A helical minibinder against sigma-70

The starting design is a 73-residue minibinder that lays its second helix across a largely helical surface of the RNA polymerase subunit sigma-70 from Flavobacteriales. All structures and outcomes here are computed, and none has been tested by experiment.

Target: MNTENQFINALKNPDTQDLAFRKLVSDYKERLYWQIRKIVINHDDADDVLQNTFVKVFENIKKFKGNSSMYTWMYRIATNESLNFINKKSKQMGISGEKFILDKINLLETDPYFEGGIIEIKLHKAIANLPQKQRIIFNMRYFDKMKYEKISEILQTSVGGLKASYHHAKNKIKTILNE

Starting design: MSKEEFKALLDKLEAFIDEQVAKRKTKSKKLIILRMLFDLARSRLERYKGDPDYSPVAKILKKWKEEMEKEIR

The binder's I32, I33, M36 and L40 cover a hydrophobic patch formed by the target's F21, V25, L50, F54 and F58. At one end, binder K27 and R35 pair with target D15 and D18; at the other, binder R44 and R47 meet an acidic region around target D47. Each variant is made from the incumbent, the best design so far, and substitutions always refer to the binder.

K27V replaces a lysine that lies against target P14 and forms a salt bridge with D15. Per the model, it probably impairs recognition of the target. Valine touches target D18 instead, and binder T26 loses its contact there. The likely cost is exchanging a charge pair for a nonpolar group beside a carboxylate.

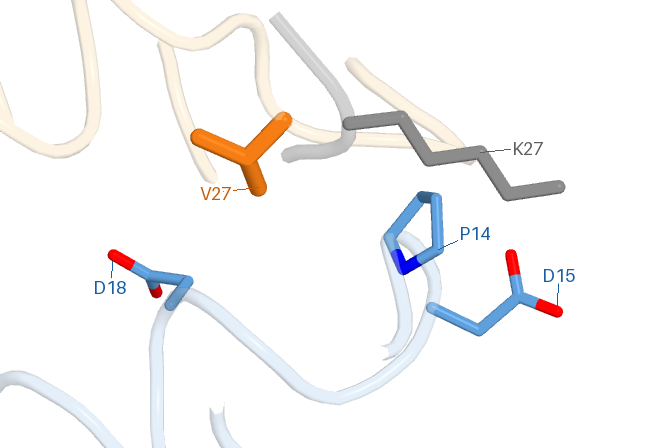
K27V near target P14, D15 and D18, with the old side chain gray, the new one orange and target residues blue. Here and below, any dashes link polar atoms that lie close in one sampled model; the text goes by what most predictions agree on, which may be fewer bonds.

R35E alters an arginine that pairs with target D18 but also lies near the like-charged R22. Relative to the incumbent, it seems to strongly disfavor complex formation. No reliable docking emerges. Glutamate might have suited target R22, but losing the bridge to D18 and repelling that aspartate probably matter more.

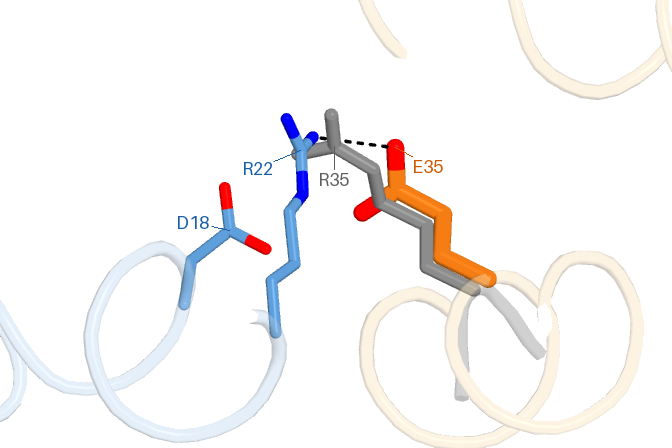
R35E beside target D18 and R22.

K27R/I32M/R47A changes the lysine paired with target D15, an isoleucine nestled among target Q17, D18, F21 and F58, and an arginine bridging target E30 and D47. Against the incumbent, this variant loses heavily on predicted affinity. Its placement is uncertain. Alanine removes two salt bridges and methionine is more flexible than isoleucine, but their effects cannot be separated.

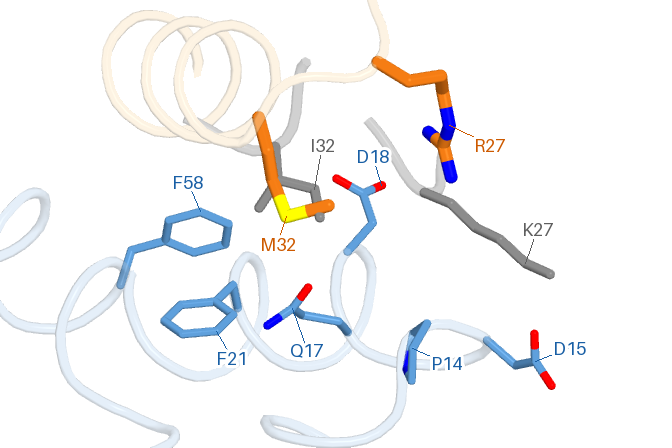
I32M and K27R among target P14, D15, D18, F21 and F58.

In T26H/R44Q/Y48L, the original threonine touches target D18, the arginine pairs with target D44, D47 and D48, and the tyrosine hydrogen-bonds to target D47 and the H43 backbone. With these substitutions in place, predicted binding falls sharply. The model finds no dependable arrangement, perhaps because neighboring polar contacts are removed together.

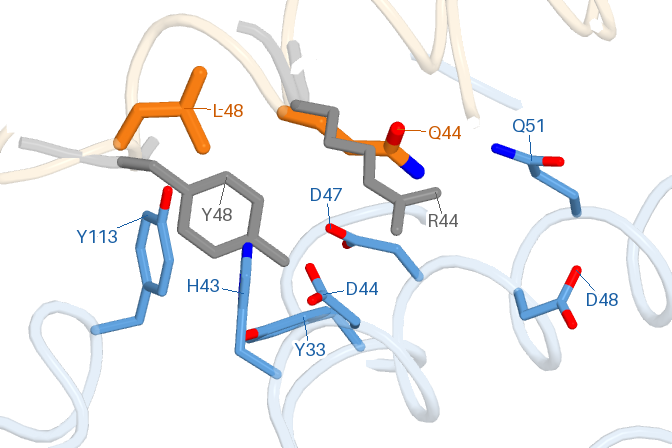
R44Q and Y48L near target H43, D44, D47, D48 and Y113.

R44D/R47V/G50E replaces both arginines facing target D47, along with a loop glycine that grazes target Y113. Per the model, it probably impairs recognition severely, and the binder has no well-defined position. Removing two positive charges and adding two negative ones plausibly sets it against this acidic region.

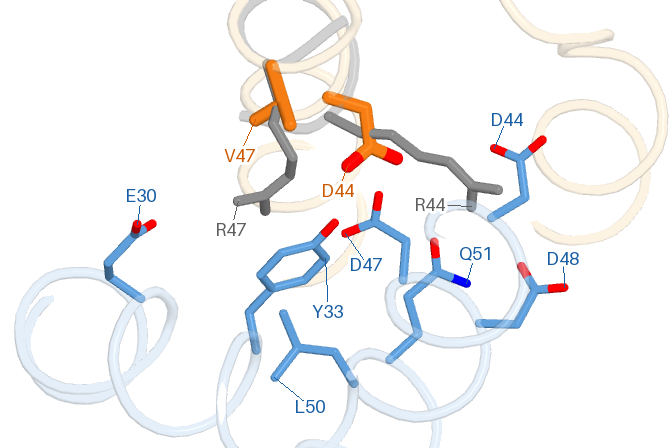
R44D and R47V, overlaid on the earlier design's pose, near target E30, D44, D47 and D48.

M36I/D39Q/E67A changes a methionine resting on target F21, V25, F54 and F58, an aspartate paired with target R22, and a glutamate outside the interface. Relative to the incumbent, it seems to disfavor complex formation. Isoleucine keeps the hydrophobic contacts except F54, while glutamine touches target R22 and V25 and hydrogen-bonds to the R22 backbone. The lost salt bridge may contribute, as may binder Y48 letting go of target H43.

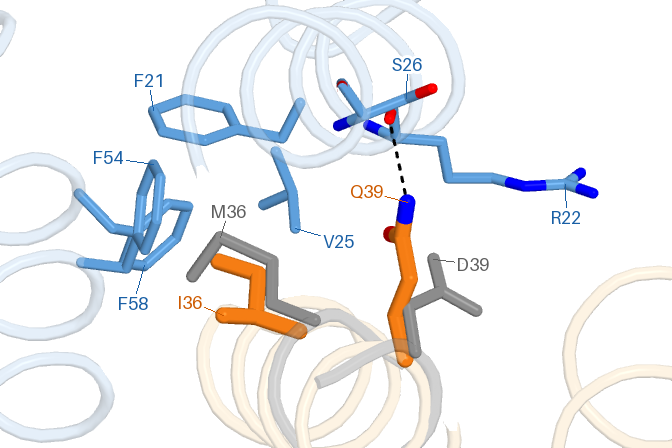
M36I and D39Q against target F21, R22, V25, F54 and F58.

R35E/M36Q/R47Q alters the partner of target D18, the methionine on the hydrophobic patch, and the partner of target E30 and D47. Against the incumbent, it loses by a wide margin on computed affinity, with no trustworthy complex. R35E does similar damage alone, so little can be inferred about either glutamine.

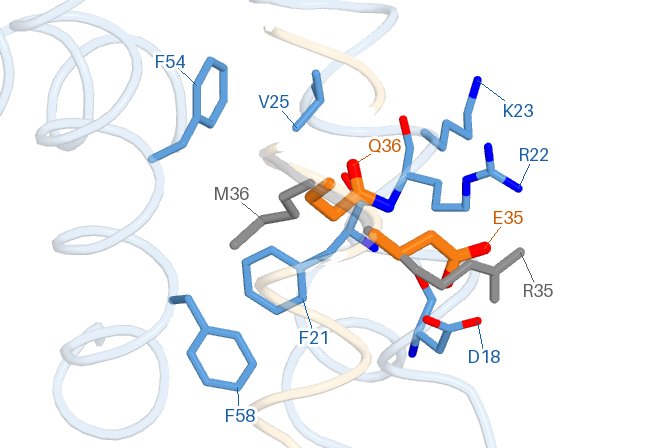
M36Q and R35E, overlaid on the earlier design's pose, near target D18, F21, R22 and F54.

K27F/I33D/R47E replaces the lysine at target D15, an isoleucine against target F58, and the arginine at target E30 and D47. With these in place, modelled binding drops steeply and the docking is unresolved. Each is chemically suspect: a charge pair disappears, a carboxylate faces an aromatic ring, and another faces acids.

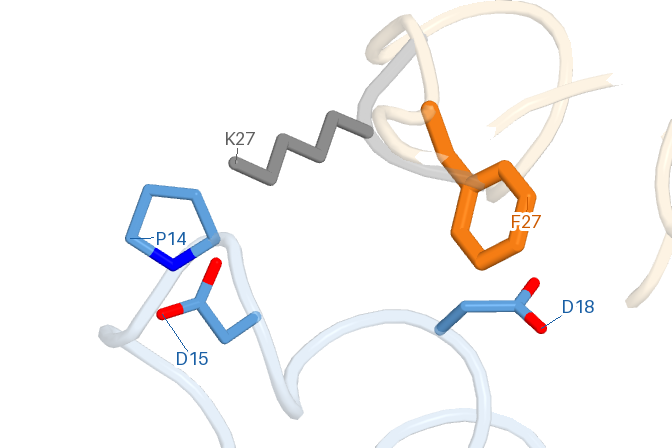
K27F, overlaid on the earlier design's pose, near target P14, D15 and D18.

G50N/D51E/I72V changes the glycine skimming target Y113 and two residues without lasting target contacts. Per the model, it probably impairs recognition. Asparagine meets target P112 and makes a backbone hydrogen bond with Y113, which the glutamate brushes. Binder Y48 gains a hydrogen bond to target Y33, while binder R44 loses one to the target D44 backbone. These contacts do not readily explain the decline.

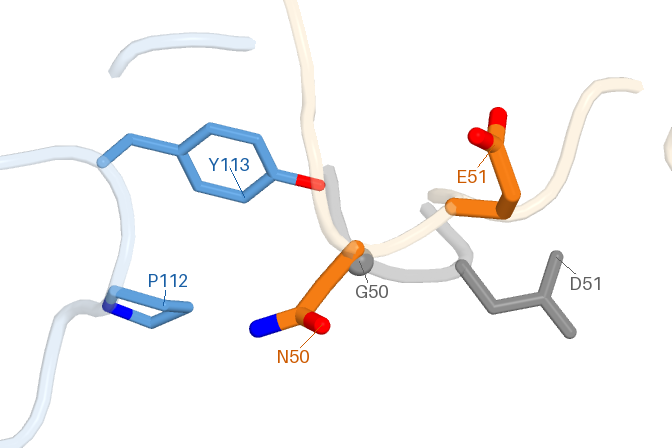
G50N and D51E beside target P112 and Y113.

R47L singles out the arginine that bridges target E30 and D47 and leans on Y33. Relative to the incumbent, it seems to disfavor complex formation. Leucine finds no steady partner, and binder S43 loses its hydrogen bond to target K29. This site apparently needs arginine's reach and charge.

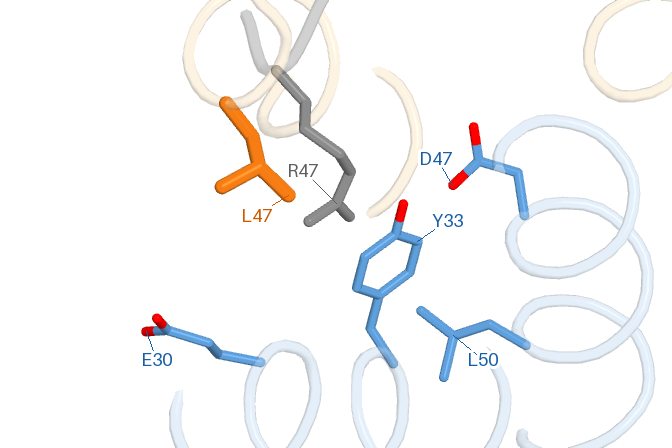
R47L near target E30, Y33, D47 and L50.

R35Q/D39E/Y48V alters the residues paired with target D18 and R22, and the tyrosine contacting target H43, D47 and Y113. Against the incumbent, it loses badly on predicted affinity. Glutamine hydrogen-bonds to target R22, glutamate only skims that residue, and valine retains just Y113. Binder K27 switches from target D15 to D18, but this evidently cannot make up for the combined loss of polar contacts.

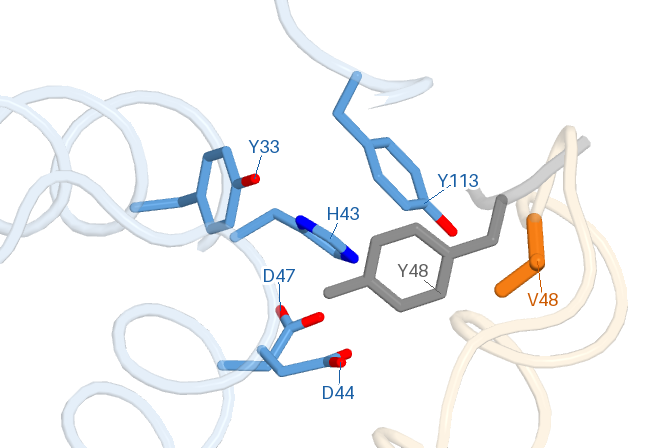
Y48V near target H43, D47 and Y113.

R44S shortens the arginine that forms salt bridges with target D44, D47 and D48. With it in place, predicted binding rises, and the variant becomes the incumbent. Serine hydrogen-bonds to target D47. Binder L37 gains a backbone hydrogen bond with target Q51, P52 reaches target H43, and Y48 trades its hydrogen bonds for one to target D111. A small polar residue may let the helix seat better, outweighing the lost salt bridges.

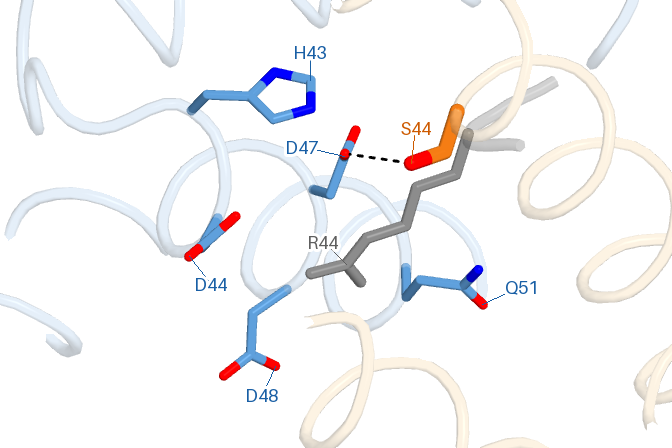
R44S among target H43, D44, D47, D48 and Q51.

K29D/M36I/F38Y, added to R44S, changes a lysine touching target F58 near the like-charged K62, the methionine now on target F21, V25 and F54, and a phenylalanine outside the interface. Per the model, it probably enhances recognition, and all three are carried forward. Aspartate still touches F58, isoleucine contacts F21, V25 and F58, and tyrosine has no stable partner.

The binder also shifts. Its K27 leaves target D15, while its first helix engages, with K12 pairing with target D48 and F16 resting on target Q51 and V55. Relief of repulsion from target K62 may help, though this variant isolates no cause. M36I has now appeared in both a losing and a winning combination.

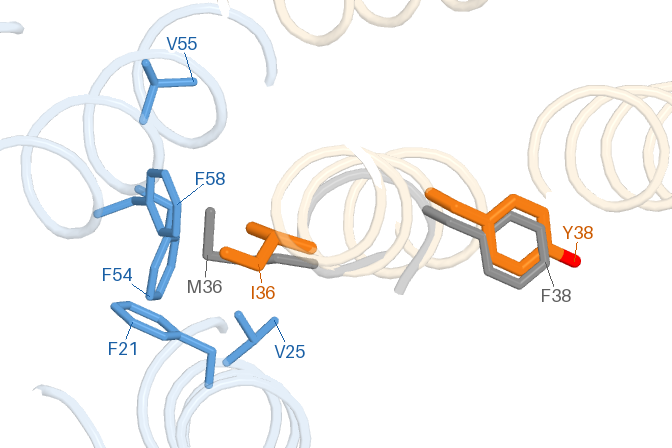
M36I and F38Y with target F21, V25, F54, V55 and F58.

F16Y/Q20S/R47M replaces two first-helix residues lying on target V55, and the arginine that now pairs with target D47 and hydrogen-bonds to Y33 and Y113. Relative to the new incumbent, it seems to strongly disfavor complex formation. No convincing placement is found. Losing the arginine's charge is a plausible factor, as with R47L, and the first helix may also fit less well.

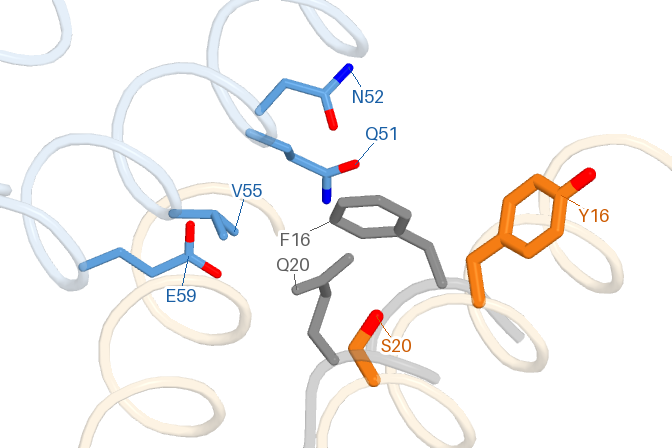
F16Y and Q20S, overlaid on the earlier design's pose, near target Q51, N52, V55 and E59.

Q20V/R24L/I32S alters the glutamine on target V55, a loop arginine paired with target E59, and the isoleucine by target F21 and F58. Against the incumbent, it loses substantially on modelled affinity. Neither valine nor leucine holds a contact; serine hydrogen-bonds to target D18 and touches F58 but misses F21. The binder moves and its K12 and F16 disengage, suggesting that these positions jointly support the newer arrangement.

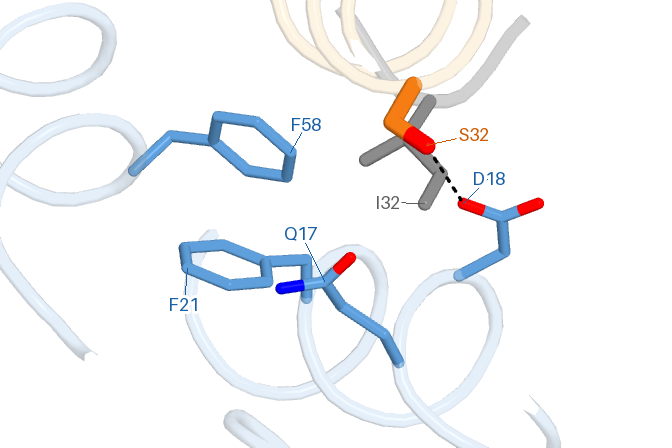
I32S beside target Q17, D18, F21 and F58.

D29N neutralizes the aspartate touching target F58 while preserving its size. With it in place, predicted binding falls sharply. Asparagine keeps that contact, yet the binder shifts, regaining the salt bridge from its D39 to target R22 and losing the contacts of its K12 and F16. The negative charge therefore appears important, possibly through attraction to target K62, although no direct salt bridge is seen.

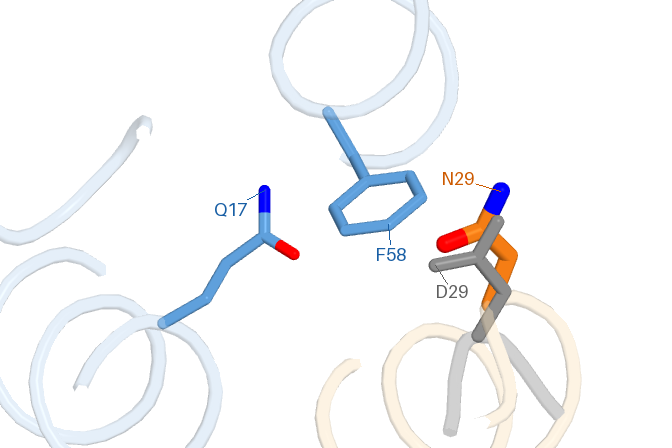
D29N near target Q17 and F58.

R24M/L40Y/Y48A changes the partner of target E59, a leucine surrounded by target V25, K29, L50, Q51 and F54, and a tyrosine now only lightly in contact. Per the model, it probably impairs recognition greatly, leaving the binder's position in doubt. Tyrosine may be too bulky for the leucine's site, and a salt bridge is removed as well.

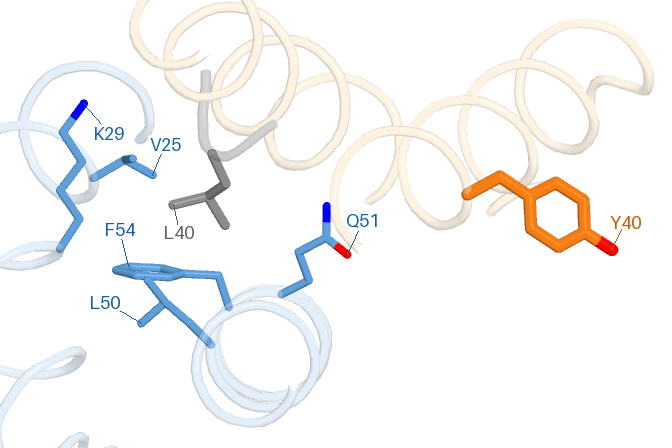
L40Y, overlaid on the earlier design's pose, among target V25, K29, L50, Q51 and F54.

F16L/R24K/I33A trims the phenylalanine on target Q51 and V55, the arginine at target E59, and the isoleucine on target V55 and F58. Relative to the incumbent, it seems to disfavor complex formation markedly. Leucine and lysine make no persistent contacts, and alanine keeps only F58. The binder shifts, and its K12 and Q20 also detach. The smaller side chains probably leave target V55 and E59 poorly covered.

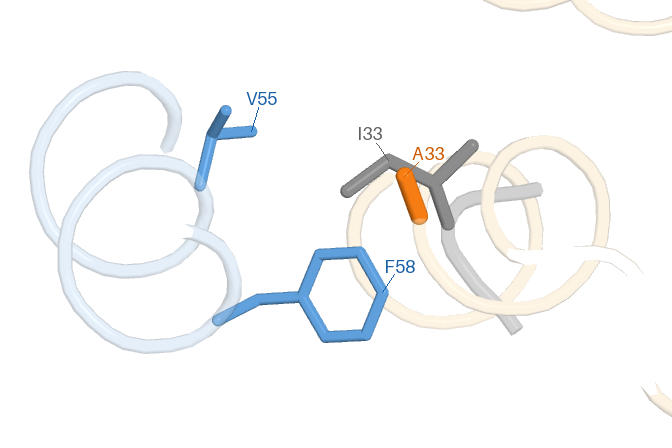
I33A beside target V55 and F58.

The best design overall is K29D/M36I/F38Y/R44S, which is predicted to bind far better than the start, with a confidently modelled interface.

Final design: MSKEEFKALLDKLEAFIDEQVAKRKTKSDKLIILRILYDLARSSLERYKGDPDYSPVAKILKKWKEEMEKEIR

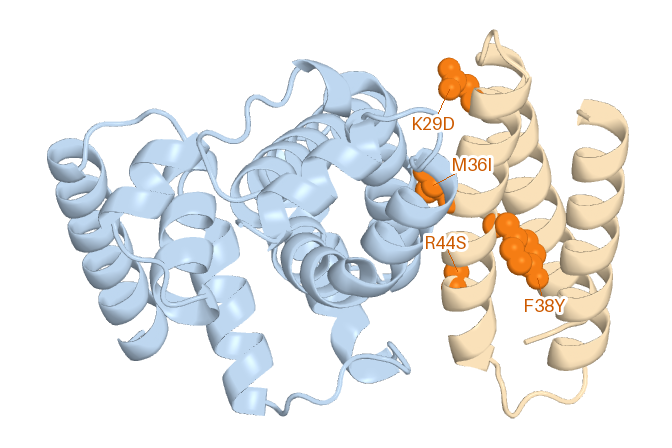
The final complex, with the target pale blue, the binder pale orange and side chains that differ from the start as orange spheres.

The predictions favor a binder that covers the target's F21, V25, F54, V55 and F58 with aliphatic side chains at 32, 33, 36, 37 and 40, supported by phenylalanine at 16. Around this core, they favor arginines at 35 and 47 facing target D18 and D47, a small hydrogen-bonding serine at 44, and a negative charge at 29. Binder K12 and R24 add salt bridges to target D48 and E59.

The clearest things to avoid, each tested alone, are an acid at 35, a hydrophobic replacement at 47 and neutralizing the aspartate at 29. Combined substitutions suggest more tentatively that the hydrophobic residues should not be made polar, much smaller or much bulkier. Throughout, the modelled target appears to reward close fit and well-placed charges more than additional salt bridges.